# Tuning a minibinder against an ANR family transcriptional regulator

Target, an ANR family transcriptional regulator from Morganellaceae: MSVWVTVTSISLFLLILQEFDMSFIHYATTASIAERKGLFIEAHRNWLDAIRFARKEVNRKWAEGRADFCLKSSGGHRVQVNRQAV

Starting minibinder, 67 residues: SEAAEDAGLTETDRAMMRIFRRMILRLLRRLGIPASEREIRQIVRINHRLYKARMRAVKSGDLAALQ

Co-folded model of the target and the binder:
Amino acid sequence: MSVWVTVTSISLFLLILQEFDMSFIHYATTASIAERKGLFIEAHRNWLDAIRFARKEVNRKWAEGRADFCLKSSGGHRVQVNRQAV
Amino acid sequence: SEAAEDAGLTETDRAMMRIFRRMILRLLRRLGIPASEREIRQIVRINHRLYKARMRAVKSGDLAALQ
Repeated sequence: MSVWVTVTSISLFLLILQEFDMSFIHYATTASIAERKGLFIEAHRNWLDAIRFARKEVNRKWAEGRADFCLKSSGGHRVQVNRQAV
Repeated sequence: SEAAEDAGLTETDRAMMRIFRRMILRLLRRLGIPASEREIRQIVRINHRLYKARMRAVKSGDLAALQ
């Protein structure tokens, strides 16, 4: 492993963390909007993406809870007739 | 469960490395830093390891490592 690769990797790390935080915000916002529209399948998928980028435990726990809610609200286990998106 | 976590970590690791590669290629291009394909793979692997180490430190409550 060259010294150049190691130094470059460390120098990029803070920028990569910033990209993670911005991605979390993007996917959580997109998921929230879809959820408010009742598009629970779409919201669930975006919450799952947000989880990947959640560096803080509180954000990860939050996104996990919303993902689970949206999955259940999408008609999982067929507990309701139709959850028409609004 | 440990078995589900191990399987998920393997799949998650591969997905995360693809994400890191995309981010690193974008950053290298923006910064004008030339790198060979071999160097790009090494930078991706190192940053993925750094990220996993940071996330373990968060879970252990070592907040000084997160600043």

The starting site centres on a greasy helix near the target's N-terminus, including Trp4, Val5, Leu12, Phe13, Ile16 and Leu17, with Phe20 just beyond. The binder covers it with helices 2 and 3 and the loop between them.

All structures and binding outcomes here are computed predictions, with no experiments behind them. Every mutation is in the binder, and each variant is built on and compared with the baseline, the best design so far.

## 1. Glu39→Val/Leu50→Met

Under Glu39→Val/Leu50→Met, predicted affinity hardly moves, so the baseline stays. Both positions are on helix 3. Valine keeps glutamate's contacts with target Trp4 and Val5, suggesting the charge is dispensable. Methionine still meets target Phe13 and also reaches Ser9 and Ile10, without evident benefit.

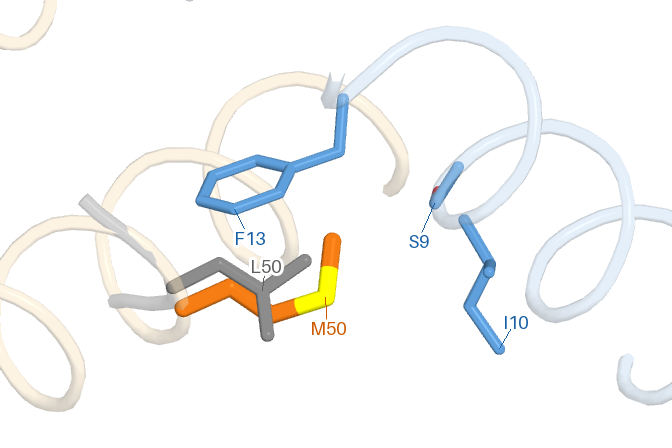
Leu50→Met beside target Ser9, Ile10 and Phe13, with the old side chain gray, the new one orange and target residues blue. Only one of the repeated predictions is pictured each time, with dashes for its possible hydrogen bonds; the text follows the consensus of the predictions, so the two can differ.

## 2. Met55→Trp

Met55→Trp is expected to leave affinity about the same, and is not kept. Either side chain rests against target Arg55 from helix 3. Binder Leu50 picks up target Ile10, but the big indole itself finds no new partner.

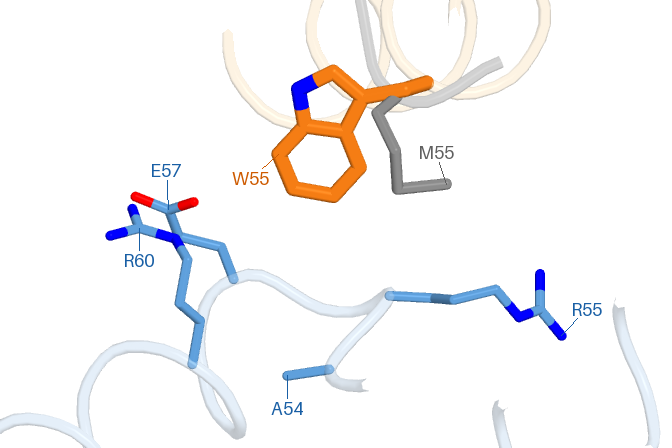
Met55→Trp near target Ala54, Arg55, Glu57 and Arg60.

## 3. Gln42→Phe

Our model estimates that Gln42→Phe diminishes binding, so glutamine stays. This helix 3 position trades target Met1 for Val5. Some contacts appear elsewhere, but binder Ile33, Ile46 and Tyr51 lose target Trp4, Met1 and Phe20, respectively. The ring may be unsettling the wider fit.

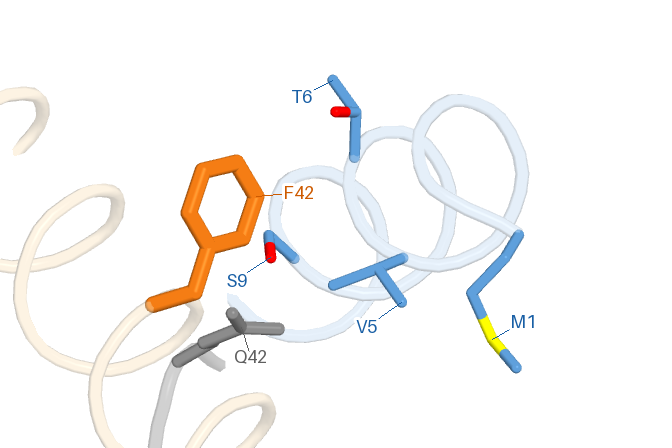
Gln42→Phe with target Met1, Val5, Thr6 and Ser9.

## 4. Tyr51→Gln

Under Tyr51→Gln, predicted affinity falls sharply, and the variant is dropped. Tyrosine, on helix 3, lies against target Leu17, Phe20 and Arg55. The variant cannot be placed reliably, but a smaller, polar amide is probably poor cover for that largely hydrophobic patch.

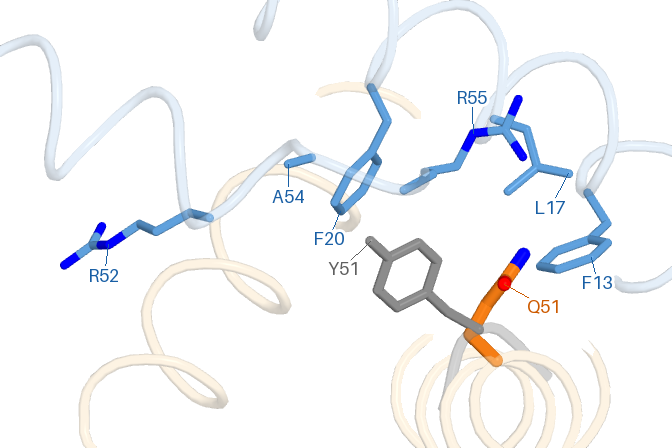
Tyr51→Gln laid onto the baseline pose, near target Leu17, Phe20 and Arg55.

## 5. Glu39→Asp

Glu39→Asp is expected to lower affinity greatly, so glutamate remains. No dependable structure emerges. Since valine is tolerated in variant 1, length alone is an unlikely explanation. Target Trp4 and Val5 may need nonpolar surface, which valine and glutamate's methylenes supply better than aspartate.

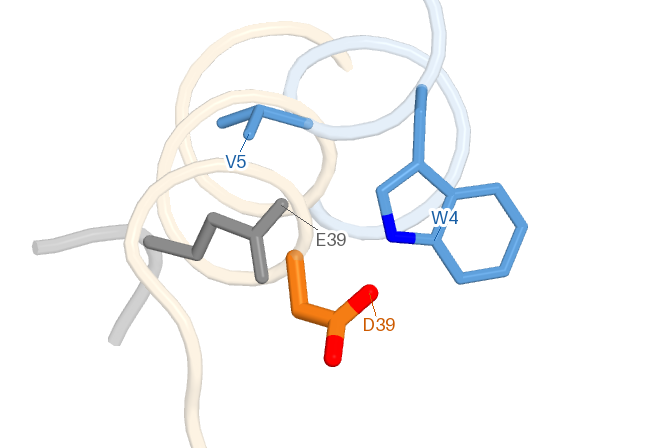
Glu39→Asp laid onto the baseline pose, beside target Trp4 and Val5.

## 6. Gln42→Asn/Ile46→Leu

The model estimates that Gln42→Asn/Ile46→Leu weakens binding severely, and neither is kept. Both original helix 3 residues touch target Met1, and the isoleucine also meets target Ser9. Shortening one and rebranching the other could spoil that fit, but the pose is uncertain and their effects cannot be separated.

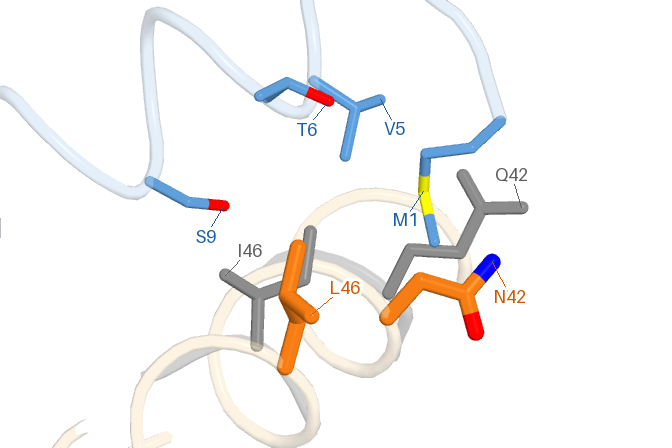
Gln42→Asn/Ile46→Leu overlaid on the baseline pose, with target Met1, Val5, Thr6 and Ser9.

## 7. Ile19→Val/Tyr51→Leu

With Ile19→Val/Tyr51→Leu, computed affinity moves downward, and the baseline holds. Valine on helix 2 preserves the contact with target Phe53. Leucine keeps target Phe20 and Arg55 but misses Leu17. Its shorter reach is a plausible cause, although the valine may contribute.

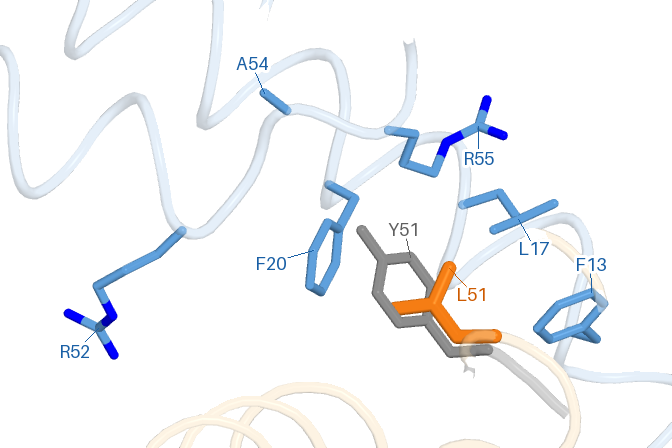
Tyr51→Leu among target Phe13, Leu17, Phe20 and Arg55.

## 8. Arg30→Trp/Ile33→Tyr

Arg30→Trp/Ile33→Tyr is expected to cost a great deal of affinity, and is discarded. In the baseline, binder Arg30 on helix 2 only grazes target Glu19, while loop residue Ile33 leans on target Trp4. Two bulky aromatics might crowd this turn, though there is no trustworthy pose to check.

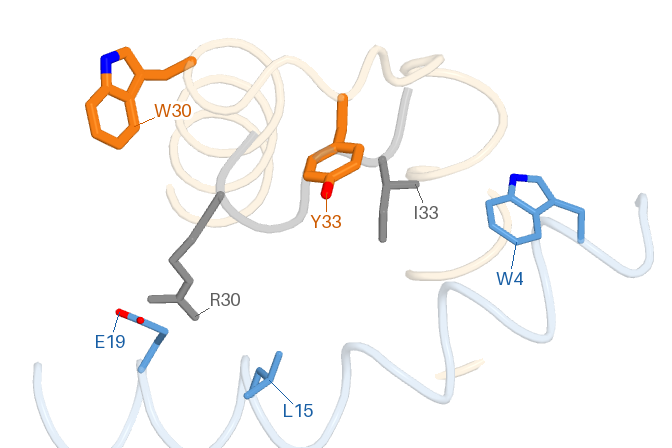
Arg30→Trp/Ile33→Tyr laid onto the baseline pose, with target Trp4, Leu15 and Glu19.

## 9. Arg30→Asn/Tyr51→Glu

Our model puts binding far lower for Arg30→Asn/Tyr51→Glu, so both are dropped. The pair removes a positive charge near target Glu19 and puts a carboxylate where tyrosine covers target Leu17 and Phe20. The binding geometry is unresolved, but variant 4 suggests that polarity at binder position 51 could be enough to hurt.

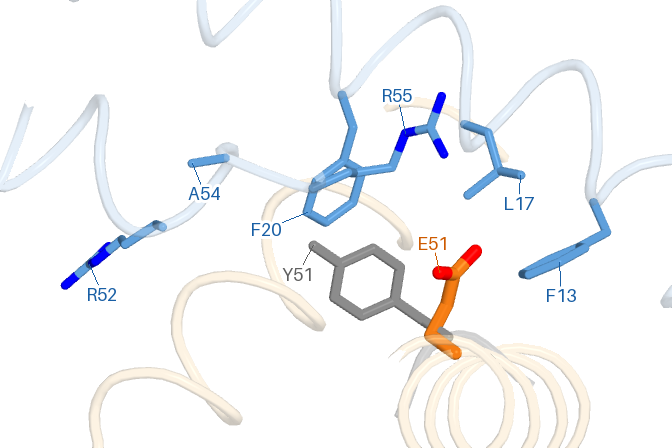
Tyr51→Glu overlaid on the baseline pose, near target Leu17, Phe20 and Arg55.

## 10. Thr12→Ala/Tyr51→Met

Under Thr12→Ala/Tyr51→Met, predicted affinity moves upward, making this the new baseline. Flexible, nonpolar methionine keeps target Leu17, Phe20 and Arg55 and adds Phe13, while binder Gln67 gains target Lys56. Binder position 12 has no steady target contact before or after, though alanine may stabilize helix 2. Either mutation could be responsible.

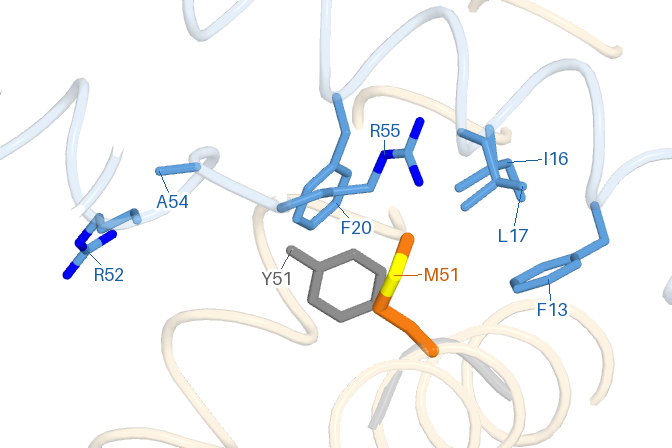
Tyr51→Met among target Phe13, Leu17, Phe20 and Arg55.

## 11. Arg54→Tyr

Arg54→Tyr is expected to raise affinity, and is carried forward. Arginine on helix 3 touches target Phe13 and Leu17, but sits close to the like charge of target Arg55. Tyrosine retains target Leu17 and presumably relieves that repulsion.

The pose also shifts. Binder Glu11 now meets target Ile33 and forms salt bridges with target Arg36 and Lys37. Meanwhile, binder Met16 and Phe20 leave target Phe20, and binder Ile19 leaves target Phe53. The gain may reflect this whole rearrangement.

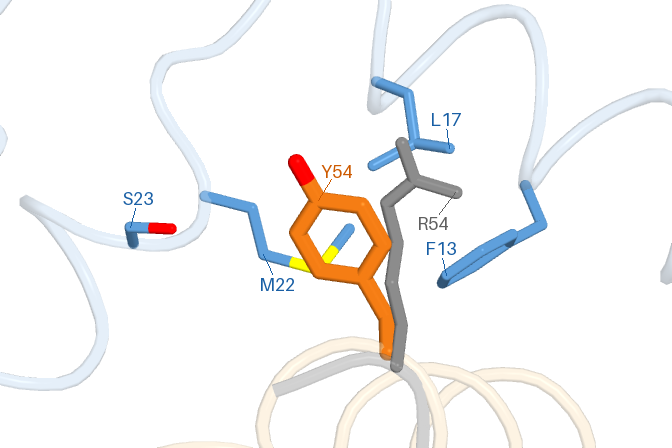
Arg54→Tyr with target Phe13, Leu17, Met22 and Ser23, the old binder laid onto the new pose.

## 12. Pro34→Val/Leu50→Tyr

The model estimates that Pro34→Val/Leu50→Tyr reduces binding, so neither stays. Loop position 34 merely brushes target Trp4 either way, and tyrosine adds target Ile10 to leucine's contact with target Phe13. However, the binder moves: its Glu11 loses the bridge to target Arg36, and its Met16 leaves target Ile25 and His26. Those losses may outweigh the new packing.

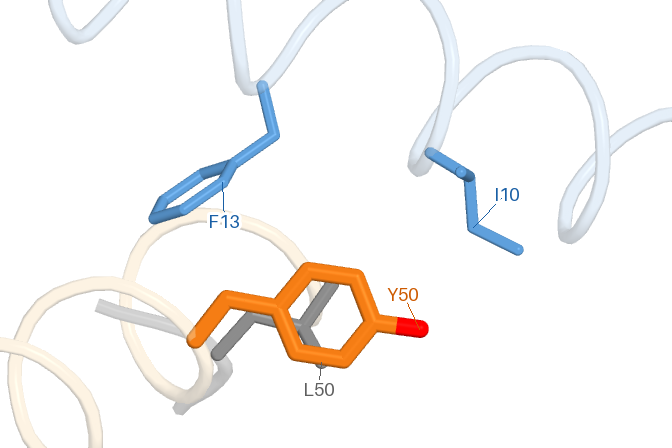
Leu50→Tyr beside target Ile10 and Phe13, the old binder laid onto the new pose.

## 13. Phe20→Tyr/Gln42→Leu

Under Phe20→Tyr/Gln42→Leu, modelled affinity stays roughly level, and the baseline is unchanged. On helix 2, tyrosine keeps target Met22 but gives up Ile16. Leucine settles against target Met1, whereas glutamine only skims target Val5. The changes may offset each other, or both may matter little.

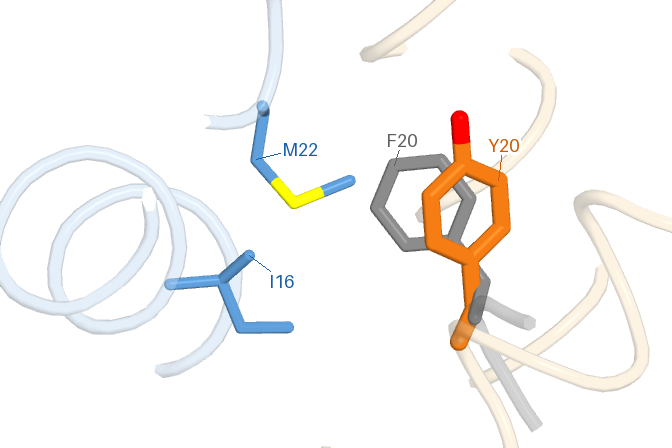
Phe20→Tyr beside target Ile16 and Met22.

## 14. Ile43→Trp

Ile43→Trp is expected to cut affinity steeply, so isoleucine stays. From helix 3, it sits against target Ser9. Tryptophan also reaches target Trp4, Val5, Thr8 and Leu12, and hydrogen-bonds to that valine's backbone. Yet binder Ile33 and Glu39 both lose target Trp4, and binder Leu28 loses target Leu12. The indole seems to win its contacts by displacing its neighbours.

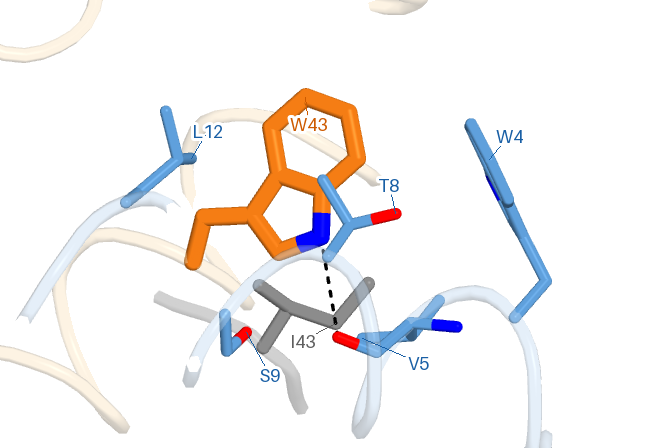
Ile43→Trp among target Trp4, Val5, Thr8, Ser9 and Leu12.

## 15. Ile19→Asn/Phe20→Met

Our model estimates much weaker binding for Ile19→Asn/Phe20→Met, and the pair is dropped. Isoleucine covers target Ile25 and Thr29, whereas asparagine scarcely reaches target Phe53. Methionine holds target Ile16 but loses Met22. The pose shifts, separating binder Glu11 from target Ile33, Arg36 and Lys37, so the original hydrophobic pair probably helps position helix 2.

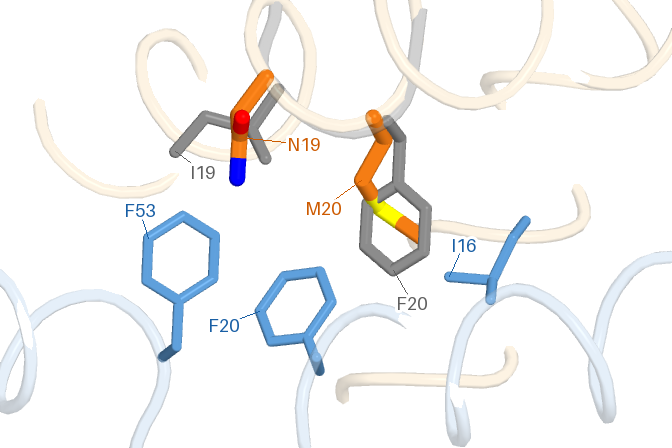
Ile19→Asn/Phe20→Met with target Ile16, Phe20 and Phe53, the old binder laid onto the new pose.

## 16. Ile33→Arg/Val58→Asn

With Ile33→Arg/Val58→Asn, predicted affinity declines, and the baseline holds. Arginine abandons target Trp4 without finding a steady partner. Asparagine, on helix 3, exchanges packing against target Phe53 for a hydrogen bond to the backbone of target Arg55. The binder shifts and its Glu11 again loses both salt bridges. Polar groups appear ill suited to these aromatic partners, though neither mutation is tested alone.

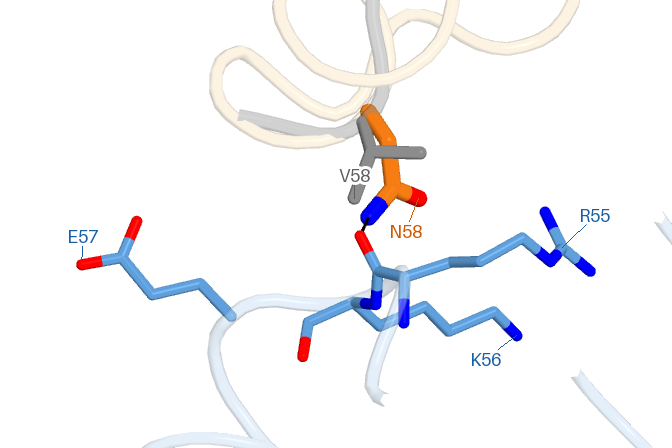
Val58→Asn near target Arg55, Lys56 and Glu57, the old binder laid onto the new pose.

## 17. Met51→Tyr/Asp62→Ala

Met51→Tyr/Asp62→Ala is expected to raise affinity, and both are kept. In the current pose, binder Met51 faces target Met22. Tyrosine retains that contact and adds packing and a hydrogen bond with target His26, as binder Lys59 also does. Alanine on helix 4 gives up a salt bridge to target Arg52.

Restoring tyrosine need not contradict variant 10, because its surroundings have changed. The contacts with target His26 plausibly explain the gain, but alanine's share is unknown.

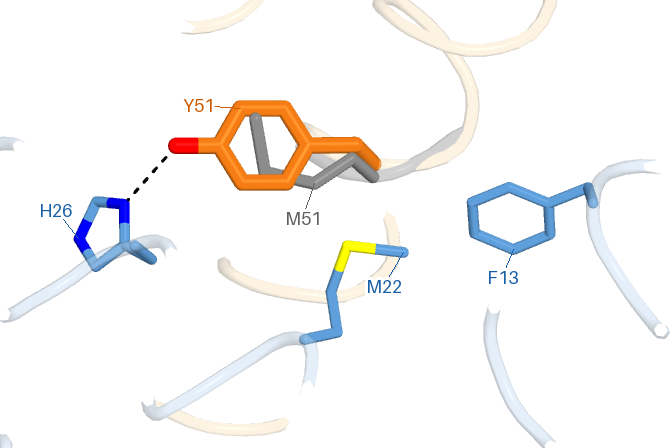
Met51→Tyr with target Phe13, Met22 and His26.

## The final design and what this target wants

Variant 17 is the best overall, with predicted binding far better than the start. Its net changes are Thr12→Ala/Arg54→Tyr/Asp62→Ala, and its interface is modelled with confidence.

Final sequence: SEAAEDAGLTEADRAMMRIFRRMILRLLRRLGIPASEREIRQIVRINHRLYKAYMRAVKSGALAALQ

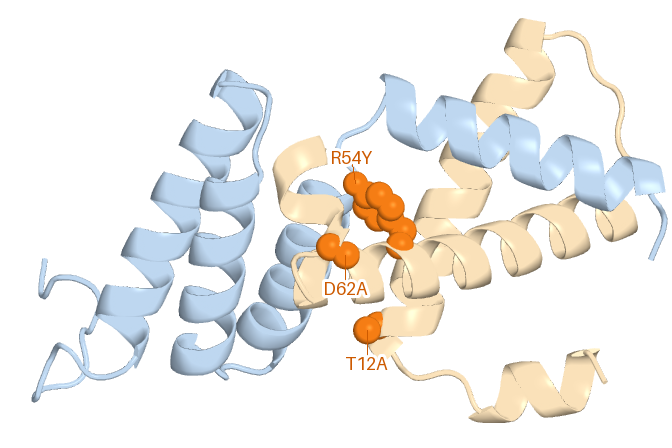
The whole final complex, with the target pale blue, the binder pale orange and side chains that differ from the start as orange spheres.

The predictions favor a closely fitted hydrophobic face. Binder Phe20, Met23, Leu27 and Leu28 cover target Leu12, Ile16, Phe20 and Met22, while binder Leu50 and Tyr54 share target Phe13. Aliphatic side chains suit binder positions 19, 33 and 58, against target Ile25, Trp4 and Phe53, respectively. Isoleucine fits binder positions 43 and 46 beside target Ser9, and position 39 appears to need some nonpolar surface.

Around that face, they favor binder Glu11 pairing with target Arg36 and Lys37, and uncharged tyrosine over arginine at binder position 54. Position 51 does best with methionine or tyrosine, apparently depending on the pose, with tyrosine hydrogen-bonding to target His26 in the final one.

They argue against aspartate at binder position 39, phenylalanine at 42, tryptophan at 43 and strongly polar residues at 51, and more generally against adding local contacts at the expense of the surrounding fit.